Nanobody substitutions against a YCII-related domain-containing protein

Target, a YCII-related domain-containing protein from Actinomycetes, or one domain of it: MRCTLLLYYPEPAPGELTEEQLAEGMRAFDAYATSLEEAGVLRGLEVLHDTHATTSVSGSPGDLRIQEGPFADGEERLGGIVTVEVADLDEAVAWAGRAPAVEWGRIEIRPVATRFVDSQWLGDAPGG

Starting binder, a 118-residue nanobody: EVQLVESGGGLVQPGGSLRLSCTASGMISSNDIMGWYRQAPGNQRELAATIINESVTRYADSVKGRFTISRDKNTVYLQMNSLKPEDTAVYYCHLSVPMFALMSLHYWGQGTQVTVSS

Predicted structure:
Amino acid sequence: MRCTLLLYYPEPAPGELTEEQLAEGMRAFDAYATSLEEAGVLRGLEVLHDTHATTSVSGSPGDLRIQEGPFADGEERLGGIVTVEVADLDEAVAWAGRAPAVEWGRIEIRPVATRFVDSQWLGDAPGG
Amino acid sequence: EVQLVESGGGLVQPGGSLRLSCTASGMISSNDIMGWYRQAPGNQRELAATIINESVTRYADSVKGRFTISRDKNTVYLQMNSLKPEDTAVYYCHLSVPMFALMSLHYWGQGTQVTVSS
């Protein structure tokens, strides 16, 4: 079972966190990534830039709305993507529960329906 | 440790131009965010412009079309044209190093004064 974990966190203001807090968070995230890799479940992990670097695009061809920043201006922002291959949802939940800062952020566990790899769709297509 | 060394501030008449530069001493990645913030007396520090690598730029609405940010590796430039009295501020070079999950380490220059006055 392949799942994508979408890591949502409150984005701190510049300077809100101390260098020590940032270093501690880095060590915790590194330990988490290493544990996923050692367990053989890690398939991908990407840390995203601050939302200042986000561009939002909507509308239709010939009339695009292009906006600096995220379109969903909620309290929690997408900060990372972790893809895992696990036996079932219970295992995915267990791994999500071990992620750093889950106490003040949230993780959305999205089962992967299909993938496009080397010009081919992998797995079952919806509807058949 | 990274240090930011700024130059190029000064006094200029309205409608004039200045070019700020800032060099980061130390190792930085092209994926780190460099930019310029400004702070007028009595105000909060506000964003003027940022750049990632040499091509992804963002500008505050108040400076769009008048300011141009550019970057060559460890050095960032701010070309300021059509300067107005409201552009008077201390301009700070800024480096943001992404650490994890929207968490970044921030470095600031000492600031350079830009004064637009007749």

In the starting model, the site had a polar side and a largely hydrophobic side (numbering is sequential along each chain, not an antibody scheme). On the polar side, the backbone of binder Asn31 in CDR1 hydrogen-bonded to target His49. From CDR2, Thr50 bonded to target His52, and Arg58 to target Ala53, Thr54 and Thr55. CDR3 covered the other side, including target Tyr9, Leu22, Met26, Phe29 and Trp104. All structures and changes in binding were computed predictions, and none was checked by experiment.

Step 1. The L102I variant was set against the starting design, and its predicted binding was inferior. Leu102 in CDR3 had rested against target Glu11, Asp50, Arg77, Leu78 and Gly79, and the variant could not be placed reliably. Isoleucine is similarly hydrophobic but branches nearer the backbone, so shape was the likely problem.

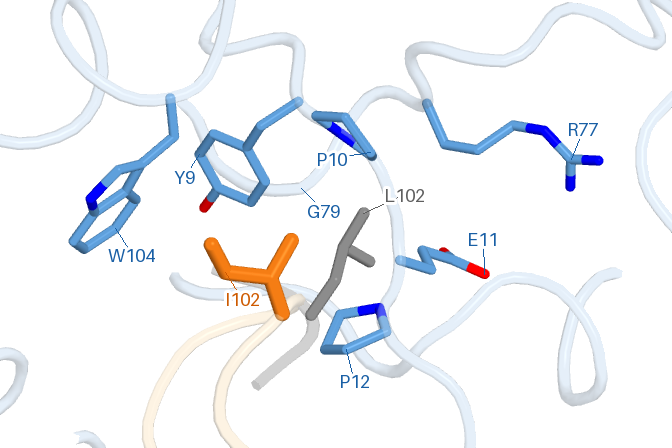
L102I near target Tyr9, Glu11 and Arg77, with the old side chain gray, the new one orange and target residues blue. Only one of the repeated predictions is pictured each time, with dashes for its possible hydrogen bonds; the discussion ignores those that don't recur across predictions.

Step 2. I52L + P98H + L105E was predicted to be unfavorable for binding. Ile52 in CDR2 had grazed target His49 and Ala53. In CDR3, Pro98 had lain against target His49, and Leu105 against target Glu19 and Leu22. No dependable binding mode emerged. The new glutamate may have been repelled by Glu19, though its effect was not isolated.

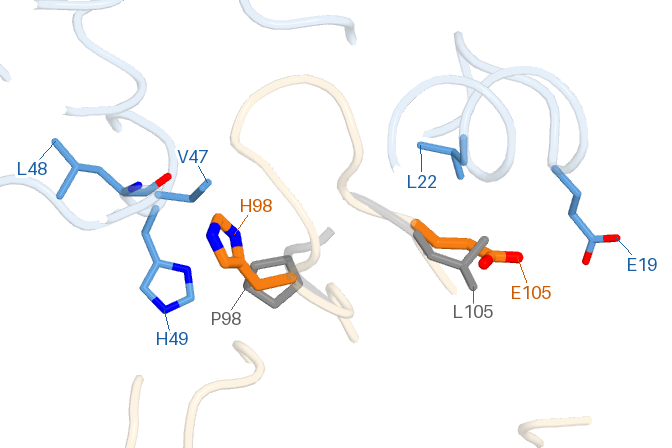
L105E and P98H, with target Glu19, Leu22 and His49.

Step 3. In the P98L variant, the binder's modelled hold on the target was weaker. With its position uncertain, nothing showed what replaced the proline's contact with target His49. Proline restricts the backbone, so this version of CDR3 may have depended on it for shape. The starting sequence remained the working design.

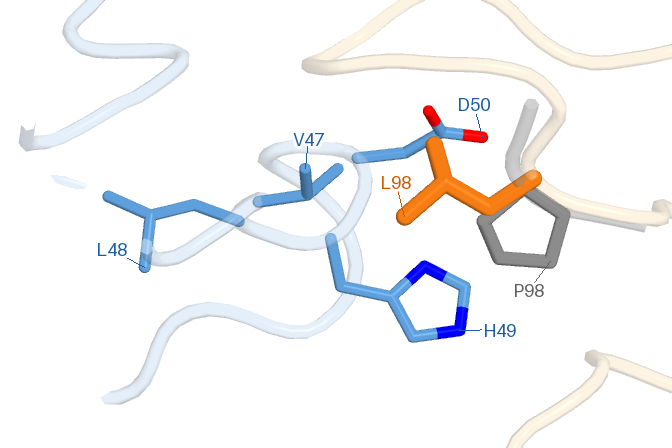
P98L beside target Val47, Leu48, His49 and Asp50.

Step 4. The I33M variant versus the working design: the variant was predicted to bind far tighter. Ile33 in CDR1 had only brushed target His49, and the longer, more flexible methionine brushed target Asp50 and His52 as well. Elsewhere, binder Met103 gained packing against target Leu22. The binder may have seated itself better, but these small changes did not fully explain the gain. I33M was carried forward.

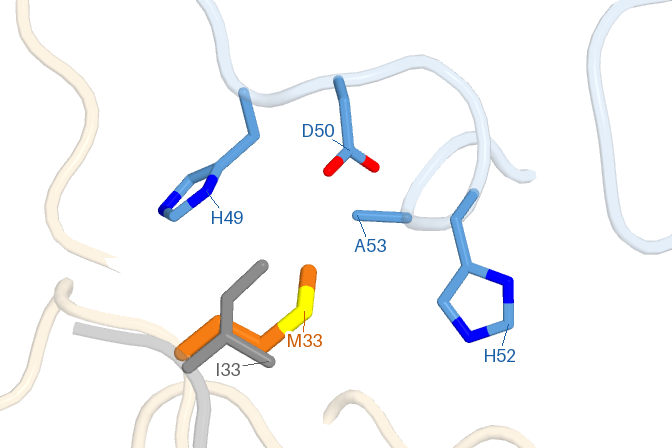
I33M with target His49, Asp50, His52 and Ala53.

Step 5. Set against the working design, S104N was indistinguishable in computed binding. Ser104 in CDR3 had just reached target Leu22, and asparagine made glancing contact with both Leu22 and target Asp50. Binder Phe100 lost packing with target Leu22 and Met26, and binder Met103 with target Pro12, at no evident net cost. The substitution was not adopted.

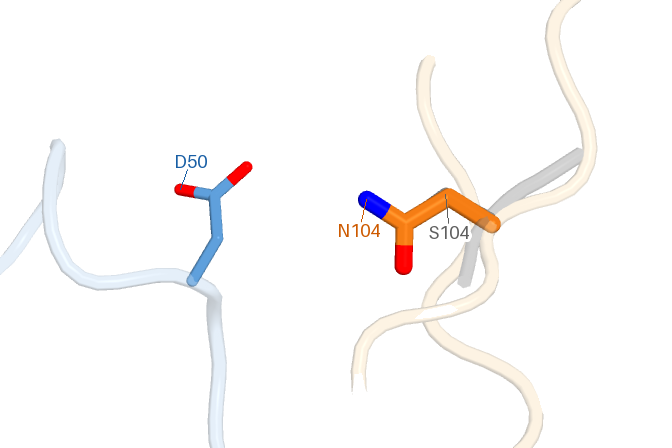
S104N next to target Asp50.

Step 6. I52G + M99R + S104N was strongly unfavorable for predicted binding. Binder Ile52 had leaned on target His49 and binder Met99 on target Met26, while binder Ser104 skimmed target Leu22. The variant had no trustworthy placement. Since S104N alone had been neutral, the likelier causes were removing the side chain at 52 or bringing a charge to a hydrophobic contact at 99.

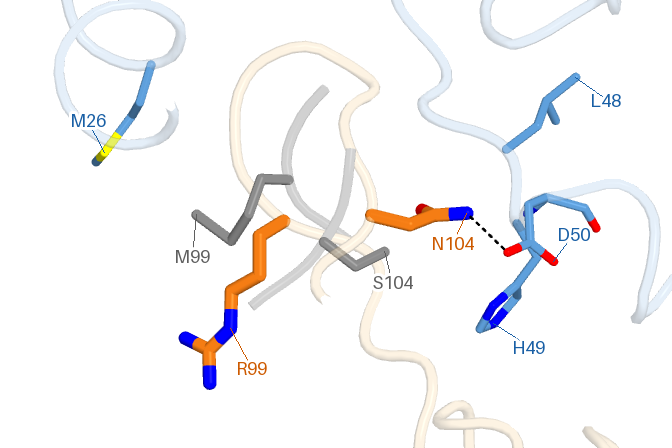
S104N and M99R, with target Met26, His49 and Asp50.

Step 7. With T50W + F100N + M103Y, the binder's expected hold was much weaker. Binder Thr50 had hydrogen-bonded to target His52. In CDR3, Phe100 had covered target Leu22, Gly25, Met26, Phe29 and Trp104, and Met103 had met target Pro12, Leu17, Leu22 and Trp104. The new complex could not be modelled with confidence. Lost hydrophobic surface at 100, or crowding by the larger rings at 50 and 103, could each have contributed.

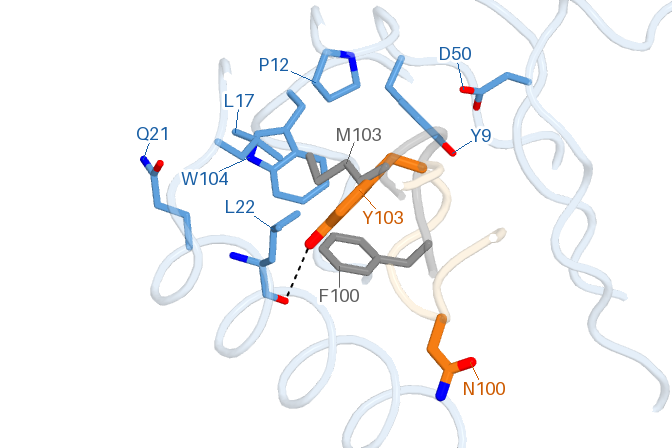
M103Y and F100N among target Pro12, Leu17, Leu22 and Trp104.

Step 8. A101P + L102K versus the working design: the variant bound far tighter in the prediction. In CDR3, Ala101 had packed only against target Tyr9, whereas proline nestled among target Leu7, Tyr9, Phe29, Val47 and Trp104. Binder Leu102 had contacted target Tyr9, Glu11 and Arg77 through Gly79. Lysine instead lay along target Tyr9, Pro12 and Trp104, and its backbone hydrogen-bonded to Tyr9. The neighbors shifted too: binder Phe100 traded target Leu22 and Gly25 for Asp30, binder Met103 gained target Gly25 and Met26, and binder Met99 left Met26. Proline plausibly filled a hydrophobic hollow and stiffened the loop, while lysine's long carbon chain suited the aromatic rings. Neither could be credited alone, and both were carried forward.

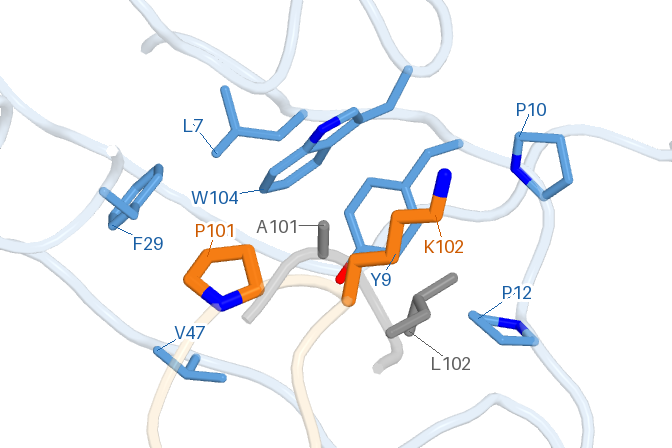
L102K and A101P with target Leu7, Tyr9, Pro12, Phe29, Val47 and Trp104.

Step 9. D32K + T50N + I52L was compared with the working design, and its predicted binding was far inferior. Asp32 in CDR1 had lightly touched target His49, binder Ile52 had packed against it, and binder Thr50 had hydrogen-bonded to target His52. No reliable arrangement was found. The charge reversal at 32 or altered hydrogen-bond geometry at 50 may have disturbed the polar side.

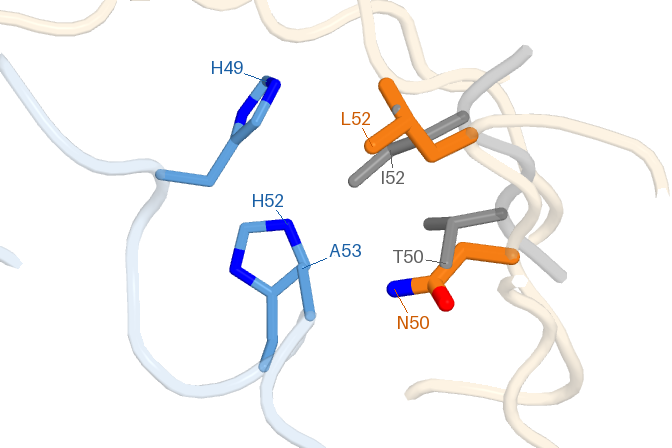
I52L and T50N near target His49, His52 and Ala53.

Step 10. I52L + S104N was neutral for modelled binding. Leucine kept the isoleucine's packing against target His49. Binder Asn104 hydrogen-bonded to target Asp50, where serine had only grazed target Leu22 and Met26. Binder Phe100 lost target Phe29 and binder Pro101 lost target Leu7, perhaps offsetting the new bond. The pair was not kept, but it suggested that I52L was not the main liability in steps 2 and 9.

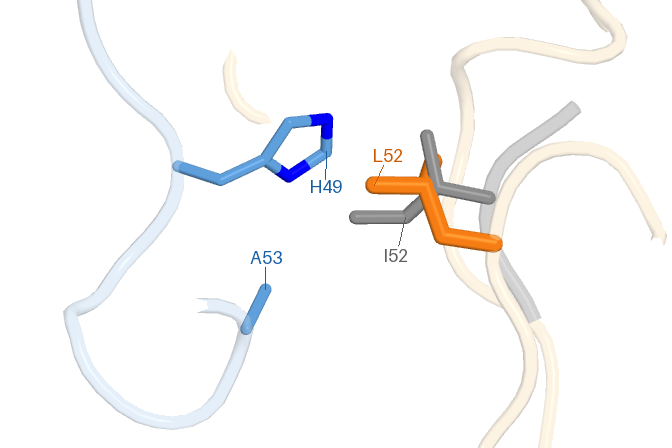
I52L beside target His49 and Ala53.

Step 11. In the M99I variant, the binder's predicted hold was much weaker. Met99 in CDR3 had scarcely reached target Val47, while isoleucine packed against target Met26. Binder Met103 and Leu105 both lost Met26, and binder Pro101 exchanged target Leu7 for Gly79. In this version of the loop, the new contact may have displaced more useful ones.

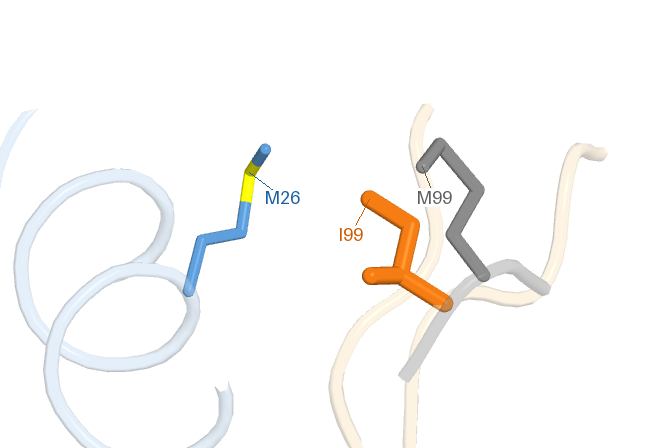
M99I with target Met26.

Step 12. R58N + L105D versus the working design: the variant was expected to bind far more weakly. Binder Arg58 had hydrogen-bonded to target Thr55 and the backbone of target His52, Ala53 and Thr54, and had packed against target His52 and Glu68. Binder Leu105 had rested on target Met26. The variant's placement was unresolved. Asparagine was probably too short to maintain that network, and aspartate a poor partner for methionine, but their effects were not separated.

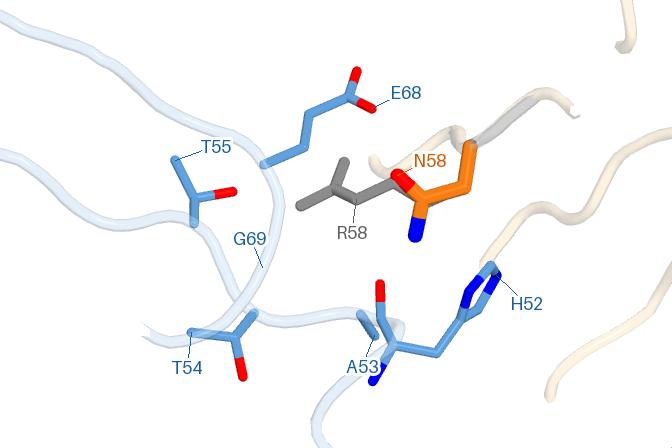
R58N, with the variant laid onto the earlier design's pose, near target His52, Ala53, Thr54, Thr55 and Glu68.

Step 13. Set against the working design, M33S + F100K + M103N had far inferior computed binding. Binder Met33 had brushed target His49 and His52. Binder Phe100 had covered target Met26, Phe29 and Asp30, and binder Met103 had spanned target Leu17, Leu22, Gly25, Met26 and Trp104. No convincing complex emerged. Polar and charged replacements probably stripped away much of this hydrophobic packing.

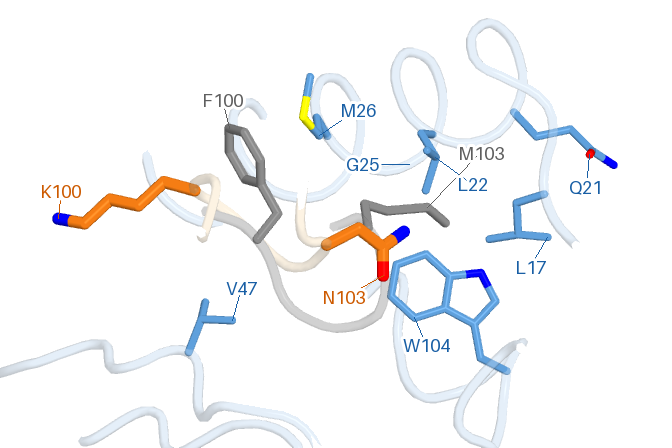
M103N and F100K among target Leu17, Leu22, Gly25, Met26 and Trp104.

Step 14. P98L + M99I + S104N was predicted to be favorable for binding. Binder Leu98 packed against target Val47, a hydrophobic match, where proline had met target His49. Binder Ile99, like the methionine before it, only grazed Val47, and this time binder Met103 and Leu105 kept target Met26. Position 104 moved from light contact with target Leu22 and Met26 to light contact with Leu22 and Asp50, and binder Pro101 lost target Leu7. Singly, P98L had been unfavorable in an earlier background, M99I strongly unfavorable and S104N neutral. Removing Pro98 may have let the loop accommodate Ile99, though the contacts did not establish this. All three were carried forward.

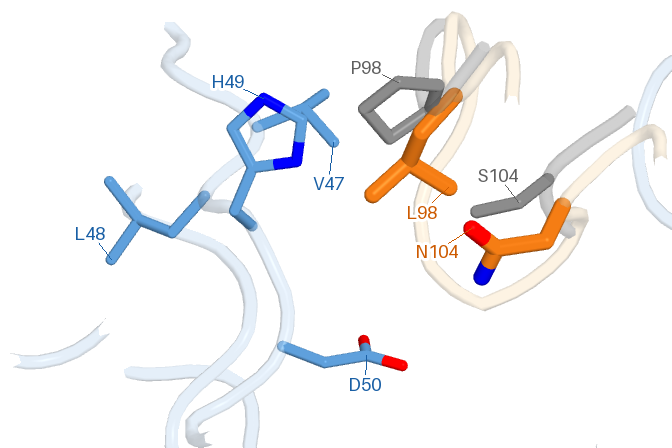
P98L and S104N with target Val47, Leu48, His49 and Asp50.

Step 15. With F100I + P101A + K102R, the binder's modelled hold was weaker. Binder Ile100 kept target Met26 and Phe29 but lost Asp30, and binder Ala101 kept target Tyr9, Phe29 and Val47 but lost Trp104. Binder Arg102 packed as lysine had, with a hydrogen bond to the backbone of target Pro10 replacing the one to Tyr9. Binder Leu105 lost target Met26. Smaller side chains at 100 and 101 may have filled the site less well, although no substitution was isolated.

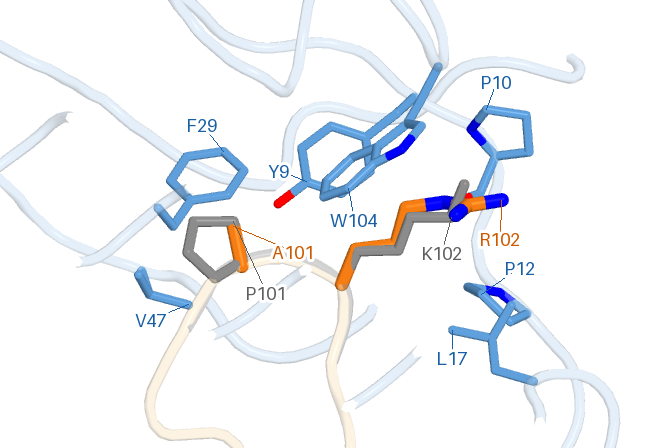
K102R and P101A near target Tyr9, Pro10, Phe29, Val47 and Trp104.

The best design was that of step 14, carrying I33M + P98L + M99I + A101P + L102K + S104N. It was predicted to bind far better than the start, with a confidently modelled interface in which binder Met33 packed against target His52 and framework Lys64 formed a salt bridge with target Glu68.

Final binder: EVQLVESGGGLVQPGGSLRLSCTASGMISSNDMMGWYRQAPGNQRELAATIINESVTRYADSVKGRFTISRDKNTVYLQMNSLKPEDTAVYYCHLSVLIFPKMNLHYWGQGTQVTVSS

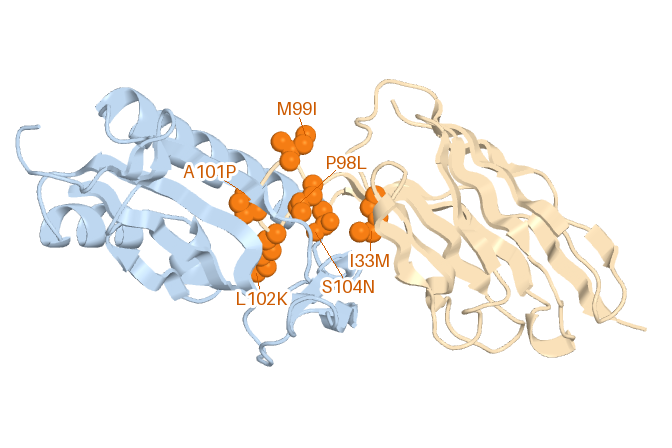
The whole final complex, with the target pale blue, the binder pale orange and side chains that differ from the start as orange spheres.

The predictions favored a binder whose CDR3 filled the hydrophobic side of the site. That meant an aromatic ring at 100 against target Met26 and Phe29, proline at 101 paired with lysine at 102 around target Tyr9 and Trp104, and hydrophobic chains at 103 and 105 along the helix bearing Met26. On the polar side, they favored methionine at binder position 33, a small hydrogen-bonding residue at 50, an aliphatic one at 52, and arginine at 58 reaching target His52 through Thr55. Several of these preferences rested only on combined substitutions.

The predictions disfavored isoleucine at 102, along with combinations that shortened binder Arg58, replaced binder Thr50, or put polar or charged residues at 99, 100, 103 or 105. Position 104 tolerated serine or asparagine. Binder Leu98 and Ile99 were favored only when introduced together with Asn104, so neighboring loop positions were best judged as a group.